Q: The target is a ParE-like toxin domain-containing protein from a Dehalococcoidia bacterium: MKSRTEARFWRAVDRLTPEVRRRAGIAFRQFSEDPSTRSLEFKKVGEPSLCSVRVTDAVRALGYLEGDTITWFWIGLHDEYIRRIRTS

The starting nanobody, numbered sequentially along its chain, is: QVQLQESGGGLVQAGGSLRLSCAASGTTFSSYDMGWYRQAPGKERELVAGIFSTGLTAYADSVKSRFTISRDNAKNTVYLQMNSLKPEDTAVYYCAARDVYDPSKTYWGQGTQVTVSS

Co-folded model of the target and the binder:
Amino acid sequence: MKSRTEARFWRAVDRLTPEVRRRAGIAFRQFSEDPSTRSLEFKKVGEPSLCSVRVTDAVRALGYLEGDTITWFWIGLHDEYIRRIRTS
Amino acid sequence: QVQLQESGGGLVQAGGSLRLSCAASGTTFSSYDMGWYRQAPGKERELVAGIFSTGLTAYADSVKSRFTISRDNAKNTVYLQMNSLKPEDTAVYYCAARDVYDPSKTYWGQGTQVTVSS
């Protein structure tokens, strides 16, 4: 499974703390190696193919899966994550 | 302290191609997120393409599929391959290095002009 990101994801990463940014790098590397890695909690959370991974207890990332490619468009705090998956 | 030097800009006809290069000095390049931004007259500077230290890429919608960002950590260089150029791609293109450990620190090159004639 291949990963890419959008420009808005790039800007969102710029606002993360250094520790969260480092944890995101680890999470996305683990995802490229094995999406089923337990700590990632990779799952479909909305339509048509809205998927999520866990970066930390408090931080999630969202992407759309199209074919064998996931496009990450958002990373942020759990409260906003819940709002976003509810409206999909 | 990071210093960035862009090269490869110029005048090209619509439909043509250019390859921009950005050489970094003064640091270990592999630990930085690298980006290309552009600014057209009267417009705000916008991200064109980024490549994270992890290798993940990001593209603006307007350049997706036409532009490709890559990095060569051995040469401390990031590249932007620009294909199928359009007049609306005309801008000054800036290389940027984003510090992973301090997100408020971004280093900028002086820019290189790209002009796409119709």

A: All structures and effects on binding here are computed estimates, untested by experiment.

Q: In the first trial, does binding get worse or better with the binder swaps R98Y + Y101F?

A: Much worse, most likely. Binder R98 forms a salt bridge with target D14 and a hydrogen bond to the backbone of target W10, while Y101 only grazes the target. The variant cannot be placed reliably. Losing arginine's charge is a plausible cause, though neither swap is seen alone.

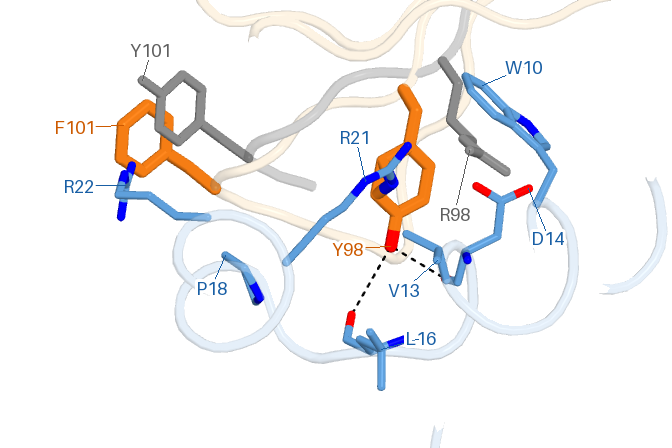
R98Y + Y101F near target W10, D14, P18 and R21, with old side chains gray, new ones orange and target residues blue. These views use one predicted model apiece and draw its polar contacts as dashes; the text goes by what most predictions agree on, which may be fewer bonds.

Q: Is T57V + A58T a favourable change?

A: No, it is predicted to be unfavourable. The backbone of binder T57 hydrogen-bonds to target T5, and A58 rests against target W10. A branched residue at 58 may crowd that spot, but the new arrangement is uncertain.

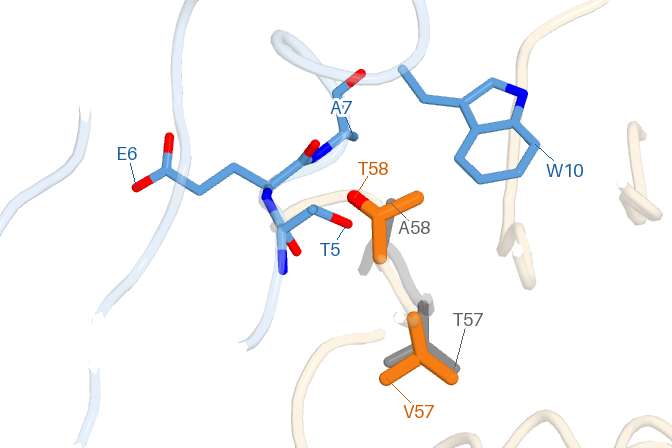
T57V + A58T beside target T5, A7 and W10.

Q: What's the effect of T54F + P103T + T106M?

A: Strongly positive in the prediction, and this becomes the template for further swaps. In CDR2, T54 meets only target G25, whereas F54 lies against target R21, G25, F28 and R29. In CDR3, T103 trades packing on target P18 for packing on R21 and a hydrogen bond to the L16 backbone. Binder S53 gains a hydrogen bond to target R21, and M106 makes no lasting contact. The ring's broader coverage could explain the gain, but the three swaps share the credit.

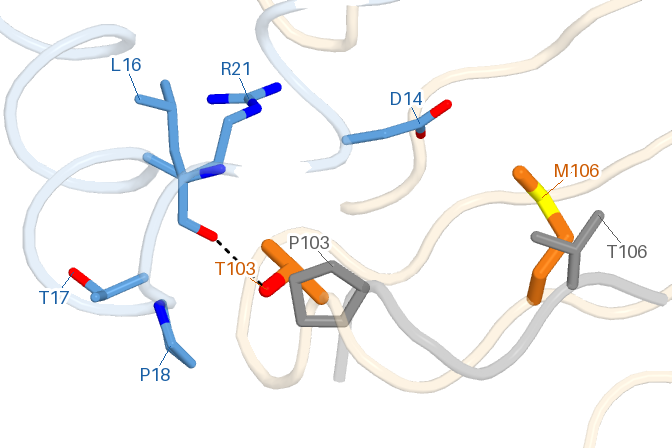
P103T + T106M near target D14, L16, P18 and R21.

Q: Would D33L + T57Q hurt the binder's grip?

A: Yes, modelled binding weakens sharply, with no dependable pose. In the template, D33 of CDR1 touches target W10 and pairs with target R21, a salt bridge leucine cannot form. Binder T57 bonds through its backbone, so glutamine's part is unclear.

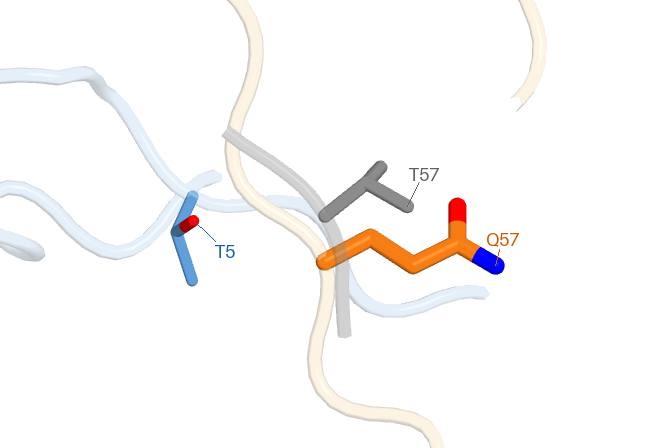
T57Q beside target T5.

Q: Is binding better after V100P + T103P + S104N, or not?

A: Not better; it is predicted to be worse. Binder V100 packs against target R21, which P100 only brushes. P103 touches target D14 but gives up the hydrogen bond to target L16, and binder S53 and F54 lose their contacts with target R21. Position 104 has no steady contact before or after.

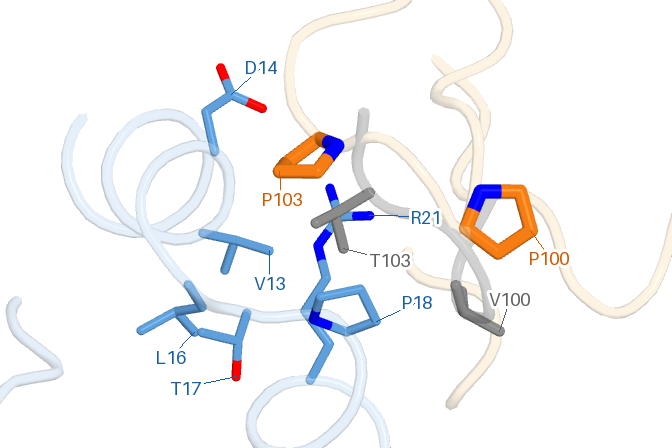
V100P + T103P near target D14, L16, P18 and R21.

Q: Evaluate D33E + Y101A: better binder, worse binder, or equivalent?

A: A far worse binder, by prediction. E33 keeps the salt bridge to target R21 but leaves target W10, and A101 loses tyrosine's faint contacts. Binder S53 and F54 also let go of target R21, suggesting that the longer acid disturbs its neighbours despite keeping the charge.

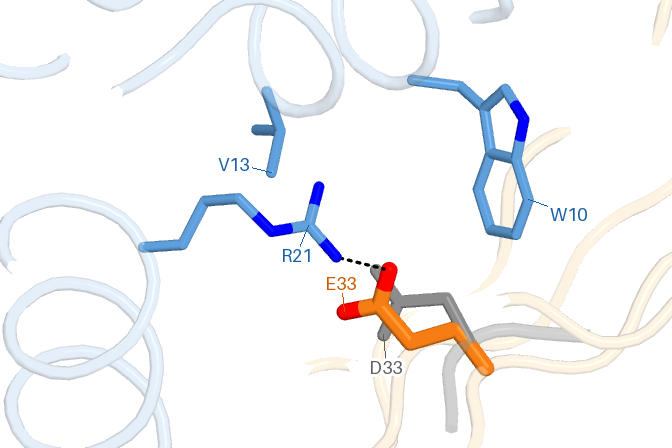
D33E among target W10, V13 and R21.

Q: Does binding get worse or better with I51F + F52L + S53Q?

A: Far worse, most likely. Binder F52 nestles among target T5, F9, W10 and V13, S53 hydrogen-bonds to target R21 and R29, and I51 hardly reaches the target. No trustworthy pose emerges. Leucine may underfill the ring's space, or the larger neighbours may distort CDR2.

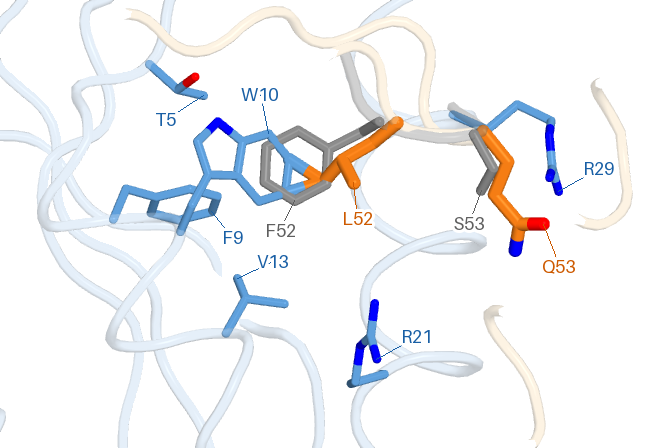
F52L + S53Q near target F9, W10, V13, R21 and R29.

Q: Is G50L + I51Y + Y59V favourable?

A: No, it is computed to be highly unfavourable. These CDR2 residues only skim the target in the template, yet the variant shifts position. Binder F54 and L56 move onto target F9, while D33 and Y37 lose target W10. Bulk replacing glycine may deny that tryptophan its room.

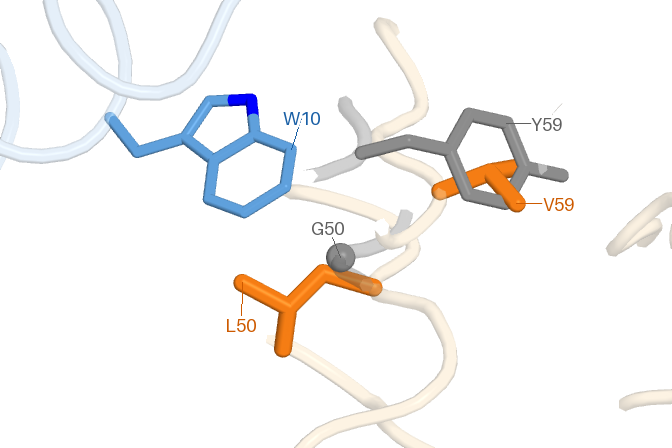
G50L + Y59V around target W10.

Q: What's the effect of G50D + Y59S?

A: Strongly negative, as modelled, with no reliable placement. Binder G50 lies at the edge of target W10, and Y59 grazes target T5 and A7. Aspartate could introduce both crowding and a poorly solvated charge beside the tryptophan.

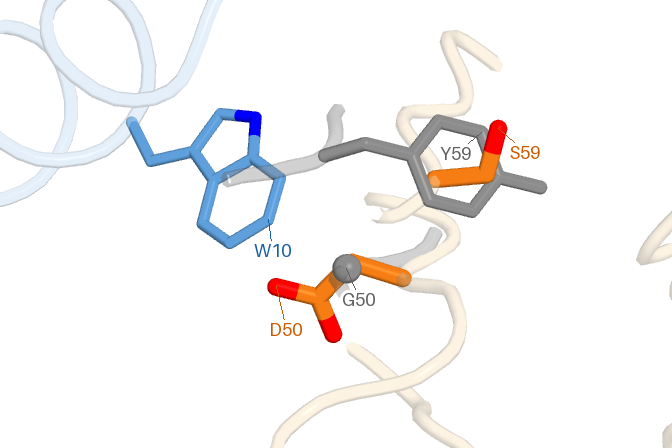
G50D + Y59S around target W10.

Q: Would G50V + F54Q + Y101I hurt the grip?

A: Yes, it is expected to weaken greatly. Valine adds bulk near target W10, glutamine removes the ring lying across target G25 and F28, and isoleucine replaces a marginal contact. The new pose is uncertain, and the blame cannot be divided.

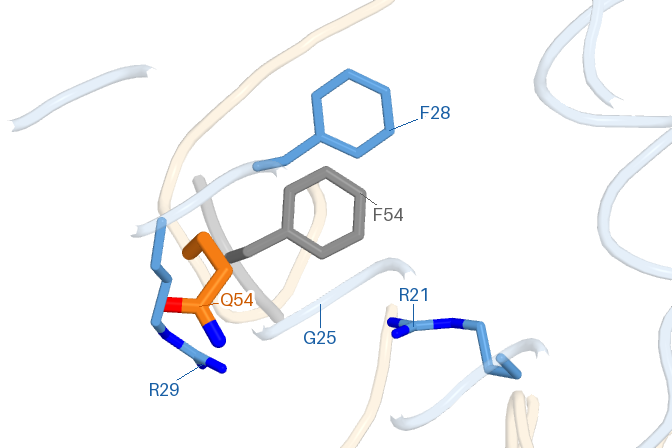
F54Q laid onto the template's pose, near target R21, G25, F28 and R29.

Q: Is binding better after F52W + V100T?

A: No, predicted binding is worse. W52 keeps phenylalanine's contacts, reaches target R21 and hydrogen-bonds to target T5, while T100 still meets target R21. However, binder F54 loses target R29, and T57 and A58 lose contacts with target T5. The larger ring seems to gain at its neighbours' expense.

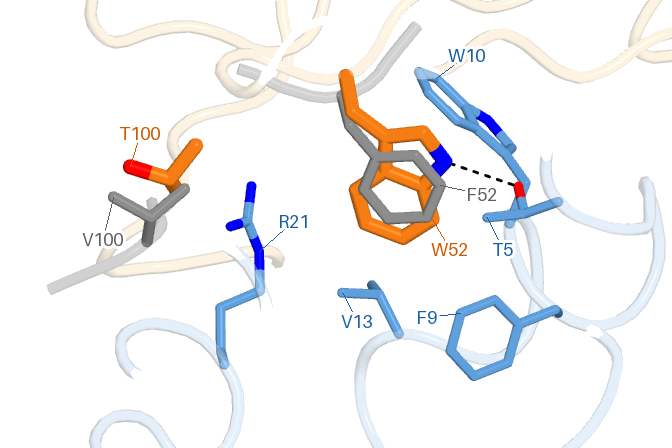
F52W + V100T near target T5, F9, W10, V13 and R21.

Q: Evaluate F52N + L56D + D102W: better, worse, or equivalent?

A: Far worse in the prediction, with no settled pose. Binder F52 covers the patch around target F9, and L56 sits against target S3, T5 and F28. Polar replacements probably sacrifice that packing. D102 scarcely touches target P18, and tryptophan's role there is unclear.

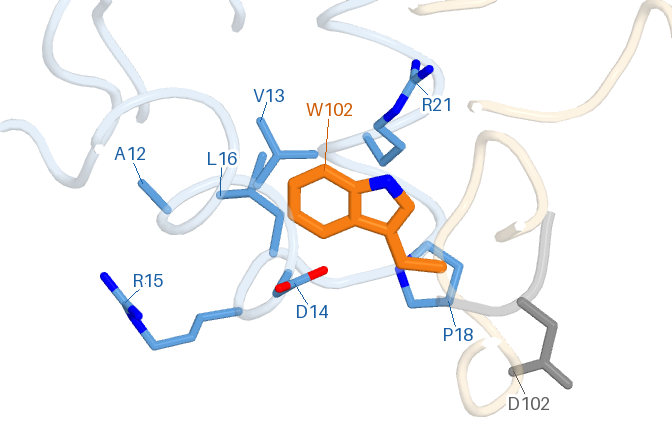
D102W laid onto the template's pose, near target D14, L16, P18 and R21.

Q: Does binding get worse or better with V100P + T103P?

A: Better, most likely, and this becomes the template. P100 gives up valine's contact with target R21, but P103 replaces threonine's hydrogen bond with packing across target V13, L16, T17, P18 and R21. The prolines may stiffen CDR3 in a fitting shape. The earlier trial with this pair differs only by S104N, which implicates that swap, although it makes no steady contact that would explain why.

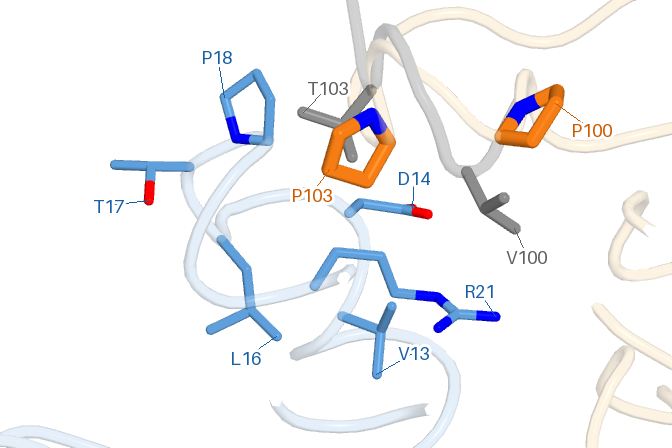
V100P + T103P near target V13, L16, T17, P18 and R21.

Q: Is D33E + L56E + Y101L a favourable change?

A: No, it is predicted to be very unfavourable. The binder shifts, and E33 meets target R4 and T5 instead of W10 and R21. E56 loses leucine's packing, L101 stays peripheral, and binder Y37 loses its hydrogen bond to target W10. Either glutamate could be unsettling the fit.

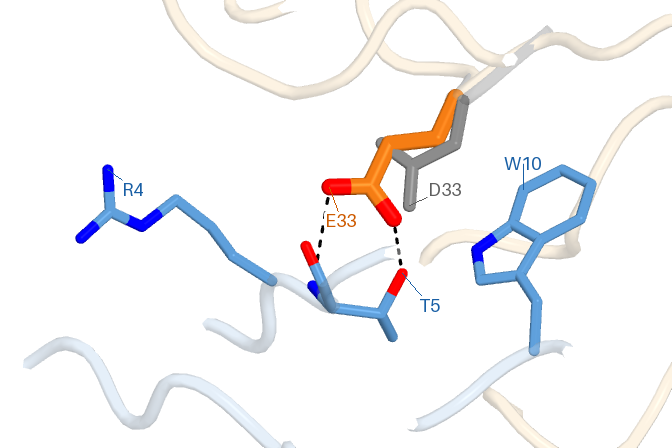
D33E with the old binder laid onto the new pose, near target R4, T5 and W10.

Q: What's the effect of G35N + L56N?

A: Strongly negative, by prediction, and the variant's position is unresolved. G35 in CDR1 borders target W10, where asparagine may not fit. At 56, an amide probably suits target F28 less well than leucine does.

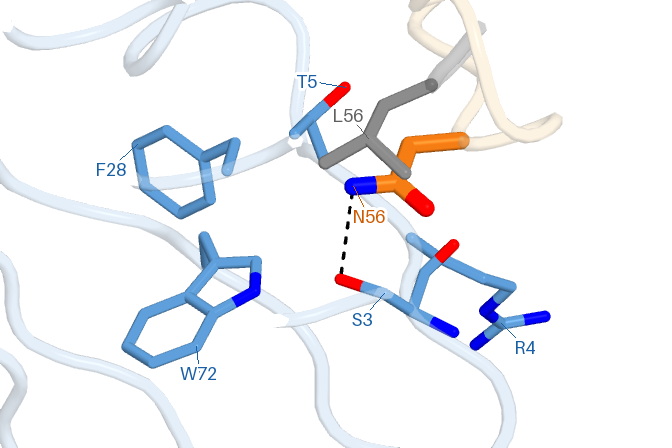
L56N near target S3, T5, F28 and W72.

Q: Would D33E + F54D hurt the grip?

A: Yes, computed binding falls steeply, leaving no credible pose. The swaps lengthen the acid paired with target R21 and remove the ring against target G25 and F28. Target R21 and R29 might attract aspartate, but apparently not enough to compensate.

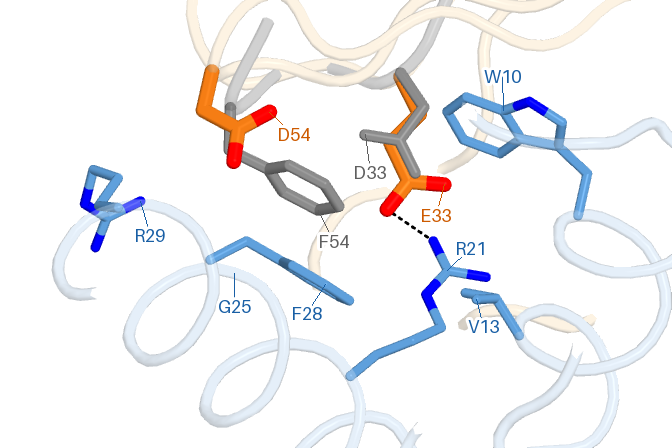
D33E + F54D near target W10, R21, G25, F28 and R29.

Q: Is binding better after S31L + Y101D + M106T, or not?

A: Not better; it is modelled as worse. L31 newly grazes target R21, D101 brushes target P18 as tyrosine does, and T106 loses a faint touch on target D14. Binder P103 gains target D14 but loses L16 and T17. CDR3 may be shifting, though the swapped residues' own contacts explain little.

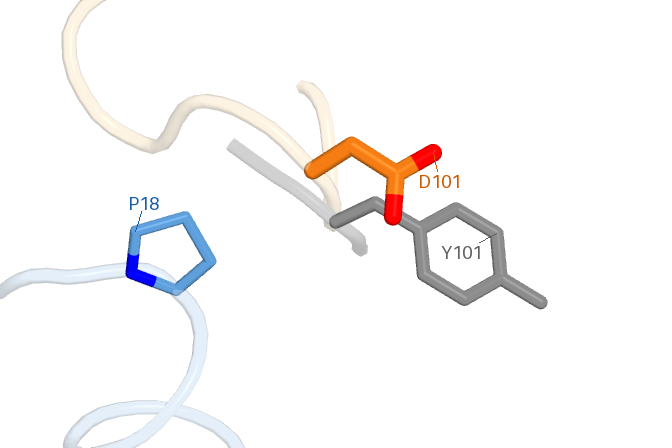
Y101D beside target P18.

Q: Which design comes out best?

A: The one carrying T54F + V100P + T106M, with position 103 back at its original proline. It is predicted to bind far better than the start, with a confidently modelled interface.

Its sequence is: QVQLQESGGGLVQAGGSLRLSCAASGTTFSSYDMGWYRQAPGKERELVAGIFSFGLTAYADSVKSRFTISRDNAKNTVYLQMNSLKPEDTAVYYCAARDPYDPSKMYWGQGTQVTVSS

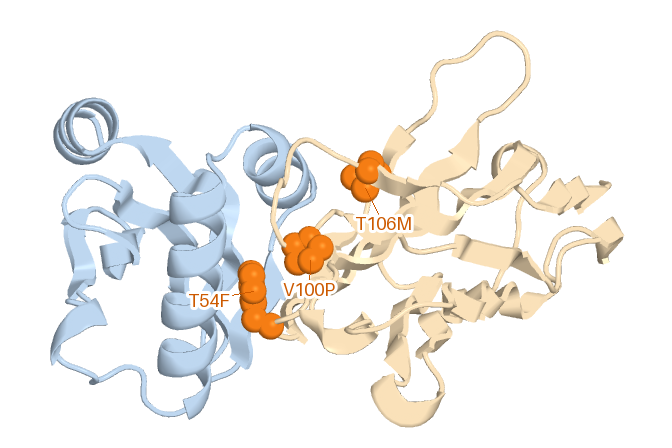
The final complex, with the target pale blue, the binder pale orange and side chains that differ from the start as orange spheres.

Q: What does this target want from a binder?

A: The predictions favour a close fit around target W10, supplied by binder D33, L47, F52 and R98, with a hydrogen bond from framework Y37. They favour a short acid at 33 facing target R21, arginine at 98 facing target D14, and hydrogen bonds from S53 and the T57 backbone. Hydrophobic packing completes the interface: phenylalanine at 54 and leucine at 56 beside target F28, and proline at 103, accompanied by P100, against the target loop from L16 to P18.

They argue against larger residues at binder G35 and G50, glutamate at 33, polar residues at 54 and 56, replacing F52, and asparagine at 104. Most of these warnings come from combined swaps, so each is an inference about an individual position.